# Side-chain changes in a nanobody against a CRM domain-containing protein

A leucine on a helix, offering a hydrophobic patch among histidines and arginines, marked the site on the target, a CRM domain-containing protein from Myxococcia. All structures and binding effects described here were computed and would need confirmation by experiment.

Target sequence: MPLTGKQRRHLRALGHHLEPVVIVGQSGVTEGVIAAVEQALQDHELIKVKINEGPETRQEASARIAEGTGAEQAQLLGRTALYFKKRKEKSKFEKF

Starting nanobody: QVQLQESGGGLVQAGGSLRLSCAVSGSSISGAVMGWYRQAPGKQREFVASISDLGITLYRDSVKGRFTISRDNAKNTVYLQMNSLKPEDTAVYYCNALIYLSDDSDDYEEYWGQGTQVTVSS

The two are predicted to dock like this:
């Protein structure tokens, strides 16, 4: 099921001060970026990605990352996107 | 008026432990996202740990496994248990609260404490 509004609210608050762990550079959303985001989601379940530059708009880049990783985007604020993907095992978000 | 008061800092030898407390007055924390941040001289403030009102915890990678954030809503207090302390953990530690404007609002007010010094000697 998609995240509820209350769940999204909690994720945004939890992510408020998180530092980006993946940066999209001048080449845009490459296969390498997708792989890095997938690994970071497996490691942390909730991450920020910084969309500094690239040929895509921030909306296009953020959507491509969500599609490529299967993550839900909980927030897009300026050039920073917050992504969530619950692990199937040992999730910190089992109460969700 | 919401106030956050940190305590429990001090001087400790490397490898030692400290437990920080953050007592909150003026609002209940039972809906809030609570956190700990730190700032060493000449550096930017950095995230250490947070805990949601559902008990979901997040940690900075460098403290994971050594630090534990917890909350006691009945005492309106948040804790940071710091074990296996290193000189690199030396900083002023700040308590942070994100308190929602209402139960159904996406908006929150952010509050900070005045900080407590943690010094880890080698």
């Amino acid at each position: 099921m998609p995240l509820t509004g209350k769940q999204r609210r909690h994720l945004r608050a939890l992510g408020h001060h998180l530092e980006p762990v993946v940066i999209v550079g001048q080449s845009g959303v490459t296969e390498g970026v997708i792989a890095a985001v997938e690994q970071a989601l497996q490691d942390h379940e909730l991450i920020k990605v910084k969309i500094n530059e690239g040929p895509e708009t921030r909306q296009e880049a953020s959507a491509r990352i969500a599609e490529g990783t299967g993550a839900e985007q909980a927030q897009l604020l300026g050039r920073t996107a917050l992504y969530f993907k619950k692990r199937k095992e040992k999730s910190k978000f089992e109460k969700f | 008026q919401v106030q956050l008061q940190e305590s429990g800092g001090g001087l400790v030898q490397a490898g030692g432990s400290l437990r920080l407390s953050c007592a909150v007055s003026g609002s209940s924390i039972s809906g809030a996202v609570m956190g700990w941040y730190r700032q060493a001289p000449g550096k930017q403030r950095e995230f250490v740990a947070s805990i949601s009102d559902l008990g979901i915890t997040l940690y900075r990678d460098s403290v994971k496994g050594r630090f534990t954030i917890s909350r006691d809503n009945a005492k309106n207090t948040v804790y940071l248990q710091m074990n296996s302390l290193k000189p690199e953990d030396t900083a002023v530690y700040y308590c942070n609260a994100l308190i929602y404007l209402s139960d159904d609002s996406d908006d929150y007010e952010e509050y900070w404490g005045q900080g407590t010094q943690v010094t880890v000697s080698s």

Numbering was sequential along each chain. The nanobody's CDR2 covered that leucine, target L14, while CDR3 lay along target residues R9 to H17. Each candidate was built on the best design so far, called the template. Changes always refer to binder residues.

## S52R and Y108L

S52 in CDR2 rested on target L14, and Y108 in CDR3 lay against target A13 and H16, hydrogen-bonding to the latter. Predicted affinity after both changes stood below the template's. No reliable pose emerged. Arginine may have crowded the helix, and leucine could not supply tyrosine's hydrogen bond.

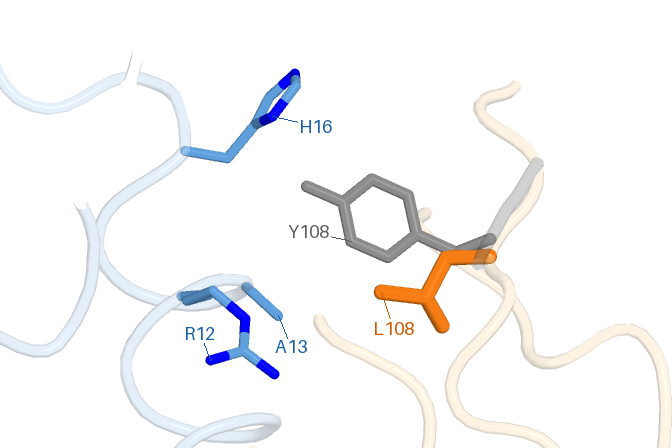
Y108L near target R12, A13 and H16, overlaid on the earlier pose, with old side chains gray, new ones orange and target residues blue. These views use one predicted model apiece and draw its polar contacts as dashes; the text goes by what most predictions agree on, which may be fewer bonds.

## D103Y and Y108Q

D103 in CDR3 made a backbone hydrogen bond to target R9, and Y108 contacted target A13 and H16. Of template and variant, neither was clearly the better predicted binder, so the template stayed. Y103 packed against target K6, Q108 only grazed H16, and binder S105 lost its bond to R9. The new packing may have offset these losses.

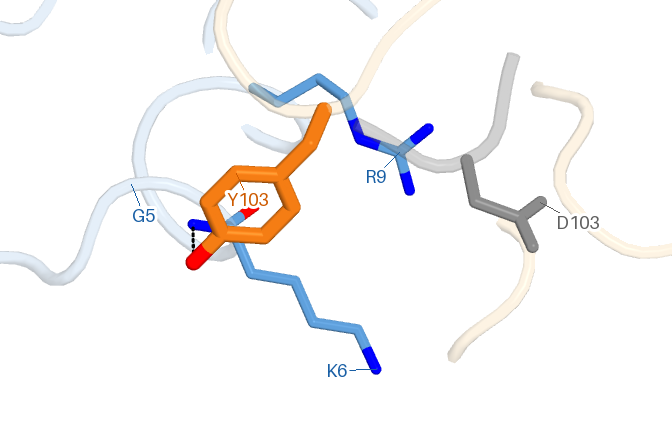
D103Y near target G5, K6 and R9, with the old binder overlaid on the new pose.

## V33E and L98K

V33 in CDR1 touched target A13 and L14, and L98 in CDR3 touched target A13 and H16. Following these changes, the nanobody was predicted to bind more weakly. Its placement was uncertain, but burying charges against a largely nonpolar patch was probably costly.

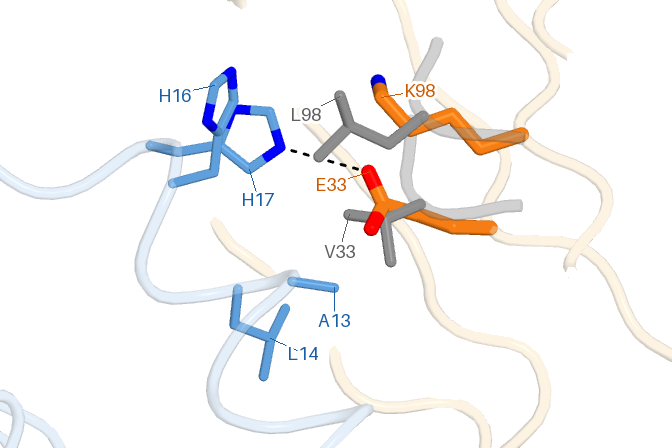
V33E and L98K near target A13, L14, H16 and H17.

## S52T and Y108T

S52 sat against target L14, and Y108 against target A13 and H16. The binder carrying both threonines underperformed the template in predicted binding and had no dependable pose. Since glutamine at 108 had been tolerated alongside D103Y, suspicion fell on the added methyl at 52.

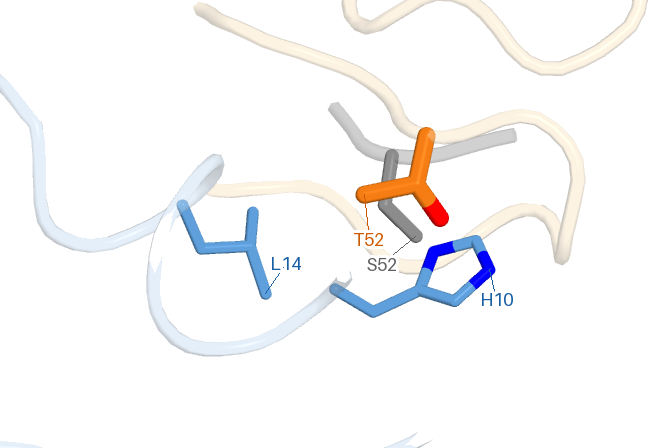
S52T near target H10 and L14.

## I56L and L58M

In CDR2, I56 nestled against target L14, F93 and F96, and L58 against target L14 and L18. Computed affinity after these changes fell below the template's. The pose was unresolved. Both replacements were hydrophobic, suggesting that shape also mattered here.

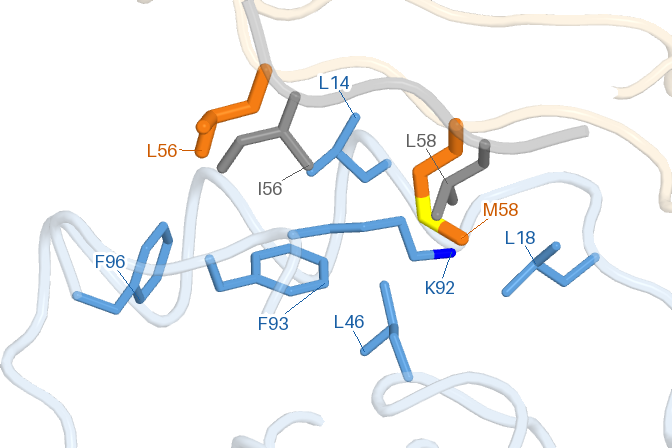
I56L and L58M near target L14, L18, L46, K92, F93 and F96.

## Y100V and D103G

Y100 in CDR3 packed against target R9 and hydrogen-bonded to its backbone, while D103 bonded to R9 through its own backbone. The variant was the better predicted binder of the two and became the template. V100 still touched R9, G103 made no lasting contact, and binder L54 lost a backbone bond to target K95. These contacts did not explain the gain, though glycine may have relaxed the loop.

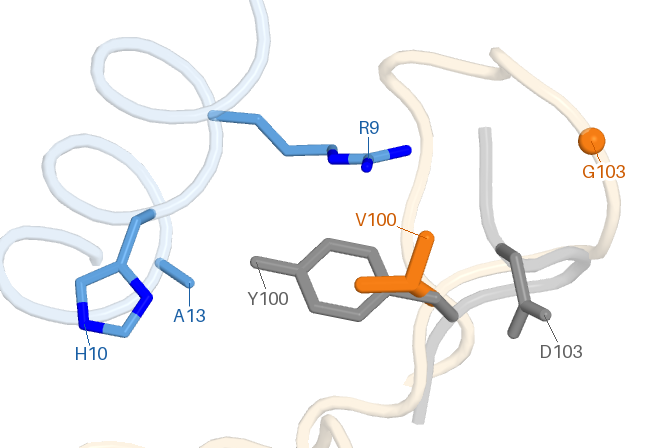
Y100V and D103G near target R9, H10 and A13.

## D53E and I56V

D53 in CDR2 brushed target H10, and I56 contacted target L14, F93 and F96. With these changes, modelled binding was weaker and the pose uncertain. Valine, one carbon shorter, may have underfilled the hydrophobic cluster.

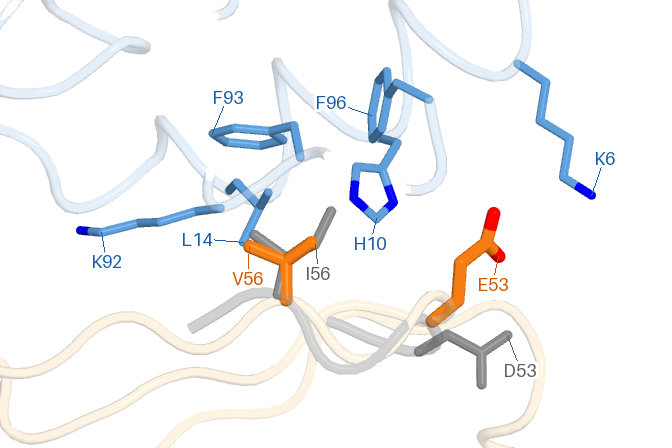
I56V and D53E near target K6, H10, L14, K92, F93 and F96.

## S52I and L58I

In this template S52 hydrogen-bonded to target H10 besides touching L14, and L58 met target L14 and L18. The double isoleucine variant was predicted to underperform the template and could not be placed reliably. Branching close to the backbone may have fitted poorly at either position.

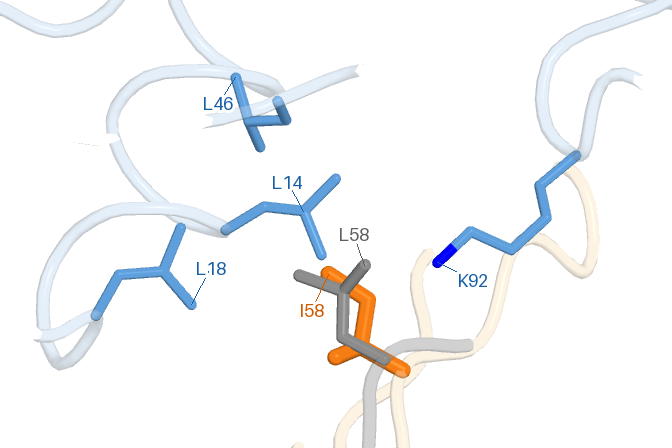
L58I near target L14, L18, L46 and K92.

## L54F and L98I

L54 in CDR2 leaned on target H10, and L98 on target A13 and H16. Expected affinity after these changes stood below the template's. Without a trustworthy pose, the cost of the larger ring could not be separated from that of altered branching at 98.

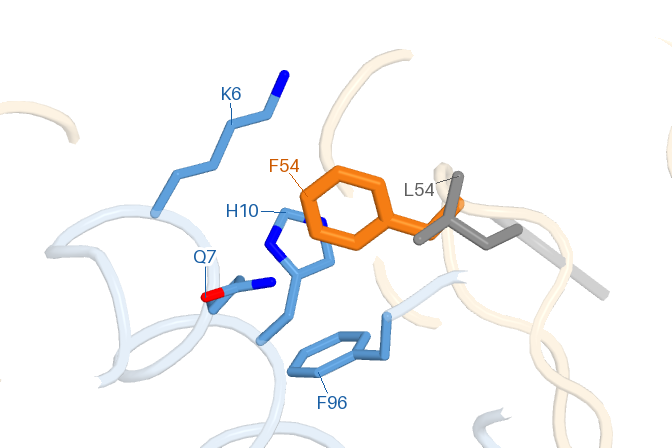
L54F near target K6, Q7, H10 and F96.

## S52D and D106N

S52 contacted target H10 and L14, while D106 in CDR3 only skimmed target R9 and R12. The template was by far the better predicted binder, and the variant found no settled pose. A carboxylate beside L14 and a lost negative charge near the arginines were both plausible costs.

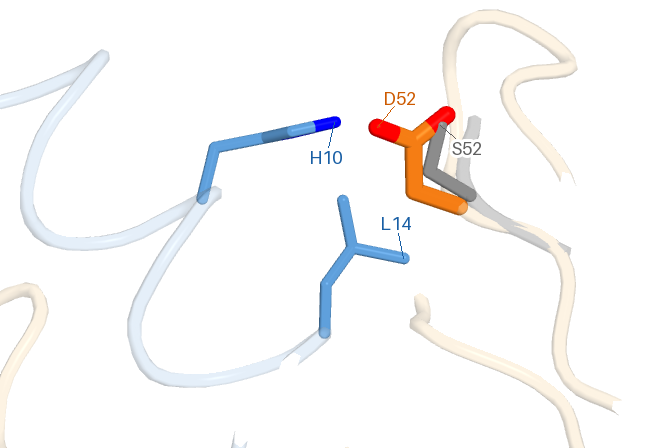
S52D near target H10 and L14, with the variant overlaid on the earlier pose.

## I56Q and S105E

I56 lay among target L14, F93 and F96, and S105 in CDR3 made a backbone hydrogen bond to target R9. Following these changes, predicted binding was much weaker, with no convincing pose. Glutamine's polar amide probably suited the hydrophobic cluster poorly.

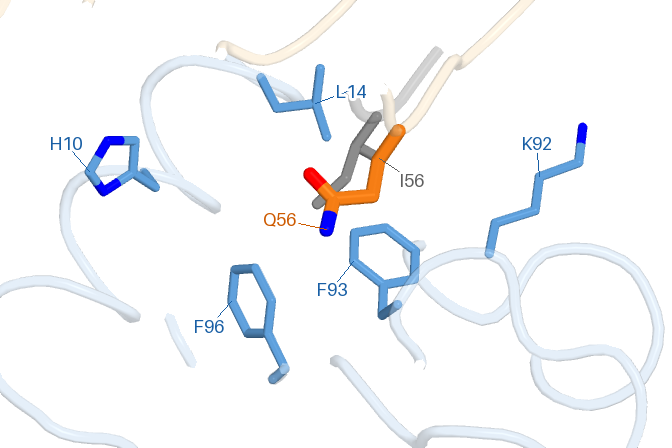
I56Q near target H10, L14, K92, F93 and F96.

## S52Y and L58P

S52 touched target H10 and L14, and L58 touched target L14 and L18. The binder carrying both changes fell far short of the template in computed binding and lacked a defined pose. Tyrosine was probably too bulky, and proline may have distorted the strand.

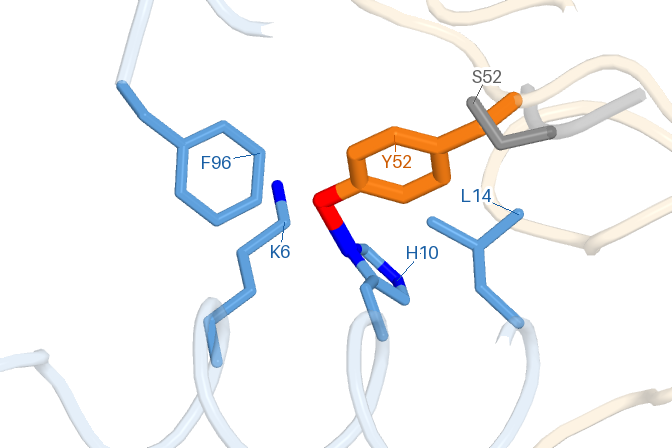
S52Y near target K6, H10, L14 and F96.

## N96S and S105D

N96 in CDR3 lightly touched target H17, and the S105 backbone bonded to target R9. Predicted affinity after these changes was lower than the template's. The pose was unreliable and the cause unclear. As with S105E, an acid near R9 brought no evident benefit.

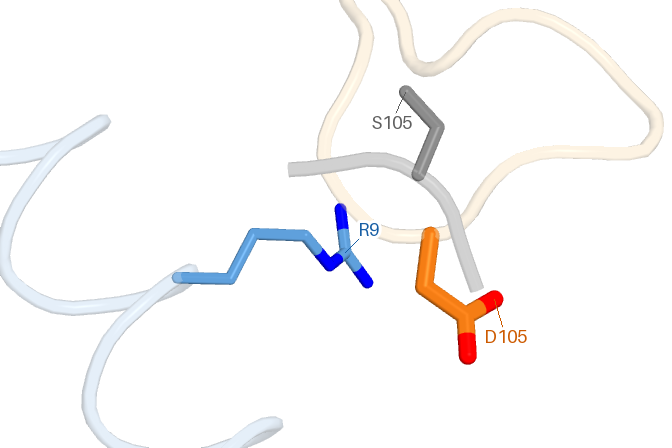
S105D near target R9.

## S52R and D53W

S52 contacted target H10 and L14, while its neighbour D53 grazed H10. Of the two designs, the template was the much stronger predicted binder. The variant had no credible pose, perhaps because two large side chains held CDR2 off the helix.

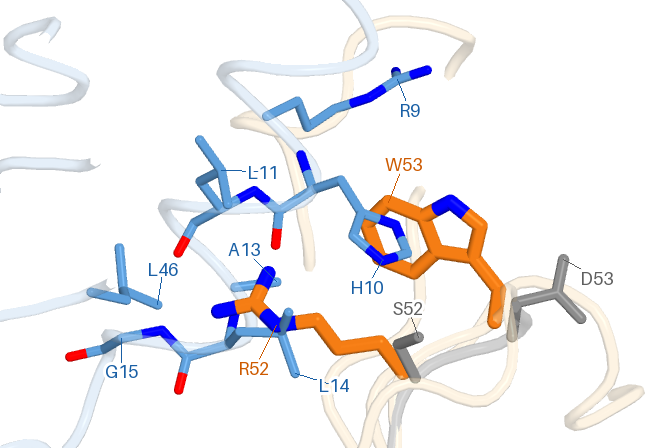
S52R and D53W near target H10, L11, A13 and L14, with the variant overlaid on the earlier pose.

## V33I and L58F

V33 rested on target A13 and L14, and L58 on target L14 and L18. Following these changes, the nanobody was expected to bind far more weakly, and its pose was undetermined. Enlarging two residues around L14 at once may have overpacked it.

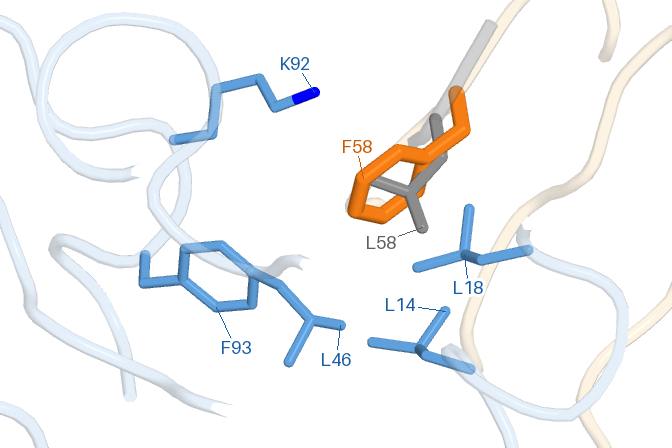
L58F near target L14, L18, L46, K92 and F93.

## L58F and V100F

L58 contacted target L14 and L18, and V100 contacted target R9. The binder carrying both phenylalanines outperformed the template in predicted binding and replaced it. F58 additionally reached target L46 and F93, and F100 added A13. Binder Y37 gained a hydrogen bond to target H17 as binder E110 lost one. Broader hydrophobic coverage probably helped, and the result implicated V33I, alone or combined with L58F, in the preceding loss.

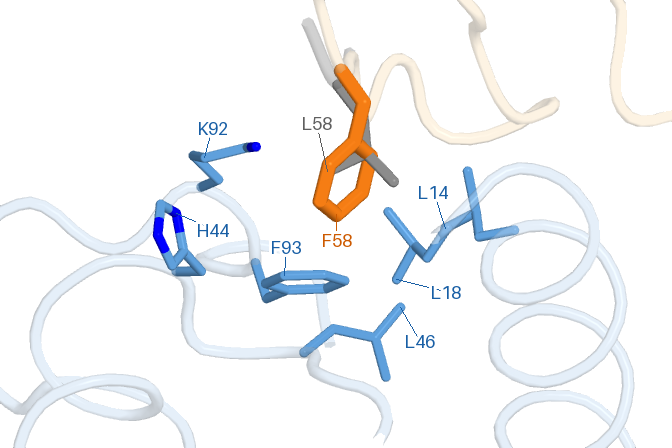
L58F near target L14, L18, H44, L46, K92 and F93.

## S52G and L54F

S52 touched target L14, and L54 now lay against target F96. Predicted affinity after these changes stood far above the template's, and both were kept. G52 only grazed target H10 and L14, while F54 packed against target K95 and F96. Binder D53 gained packing and a backbone bond with H10, although F58 lost touch with target F93. Removing the serine side chain may have let CDR2 settle closer. L54F had lost ground alongside L98I, so its effect may have depended on context.

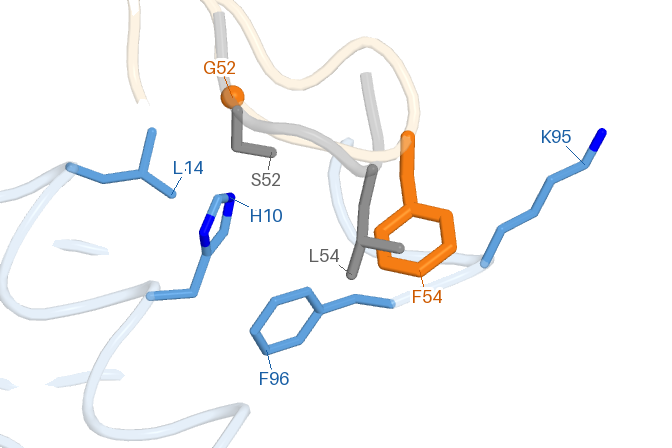
L54F and S52G near target H10, L14, K95 and F96.

## Overall best design

The best design carried S52G, L54F, L58F, Y100F and D103G. It had a confidently modelled interface and was predicted to bind far better than the starting nanobody.

Final sequence: QVQLQESGGGLVQAGGSLRLSCAVSGSSISGAVMGWYRQAPGKQREFVASIGDFGITFYRDSVKGRFTISRDNAKNTVYLQMNSLKPEDTAVYYCNALIFLSGDSDDYEEYWGQGTQVTVSS

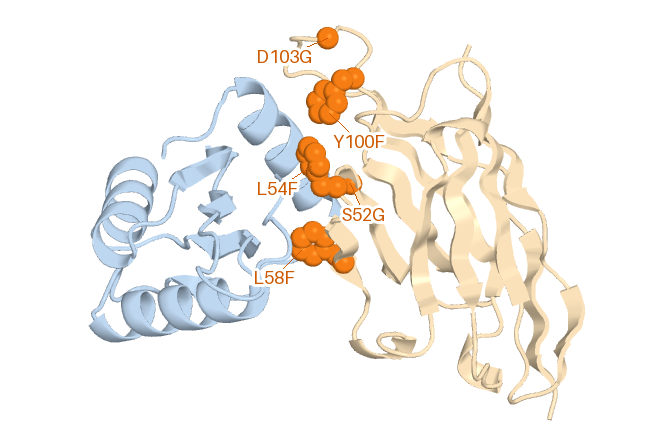
The final complex, with the target pale blue, the binder pale orange and side chains differing from the start as orange spheres.

## What the predictions favored

The predictions favored hydrophobic cover around target L14, supplied by binder V33, I56 and F58, with F54 against target K95 and F96, and L98 and F100 over target A13. Position 52 appeared to need minimal bulk, since glycine featured in the largest gain and every larger replacement accompanied a loss.

Polar contacts bordered this core. Binder Y37 and N96 hydrogen-bonded to target H17, Y108 and E110 to H16, and the backbones of G103 and S105 to R9, while D106 formed a salt bridge with target R12.

Changes were always paired, so individual effects remained inferences. The predictions nevertheless argued against enlarging position 52, replacing I56, or altering V33 or L98, even conservatively, and gave no support to an acid at 105.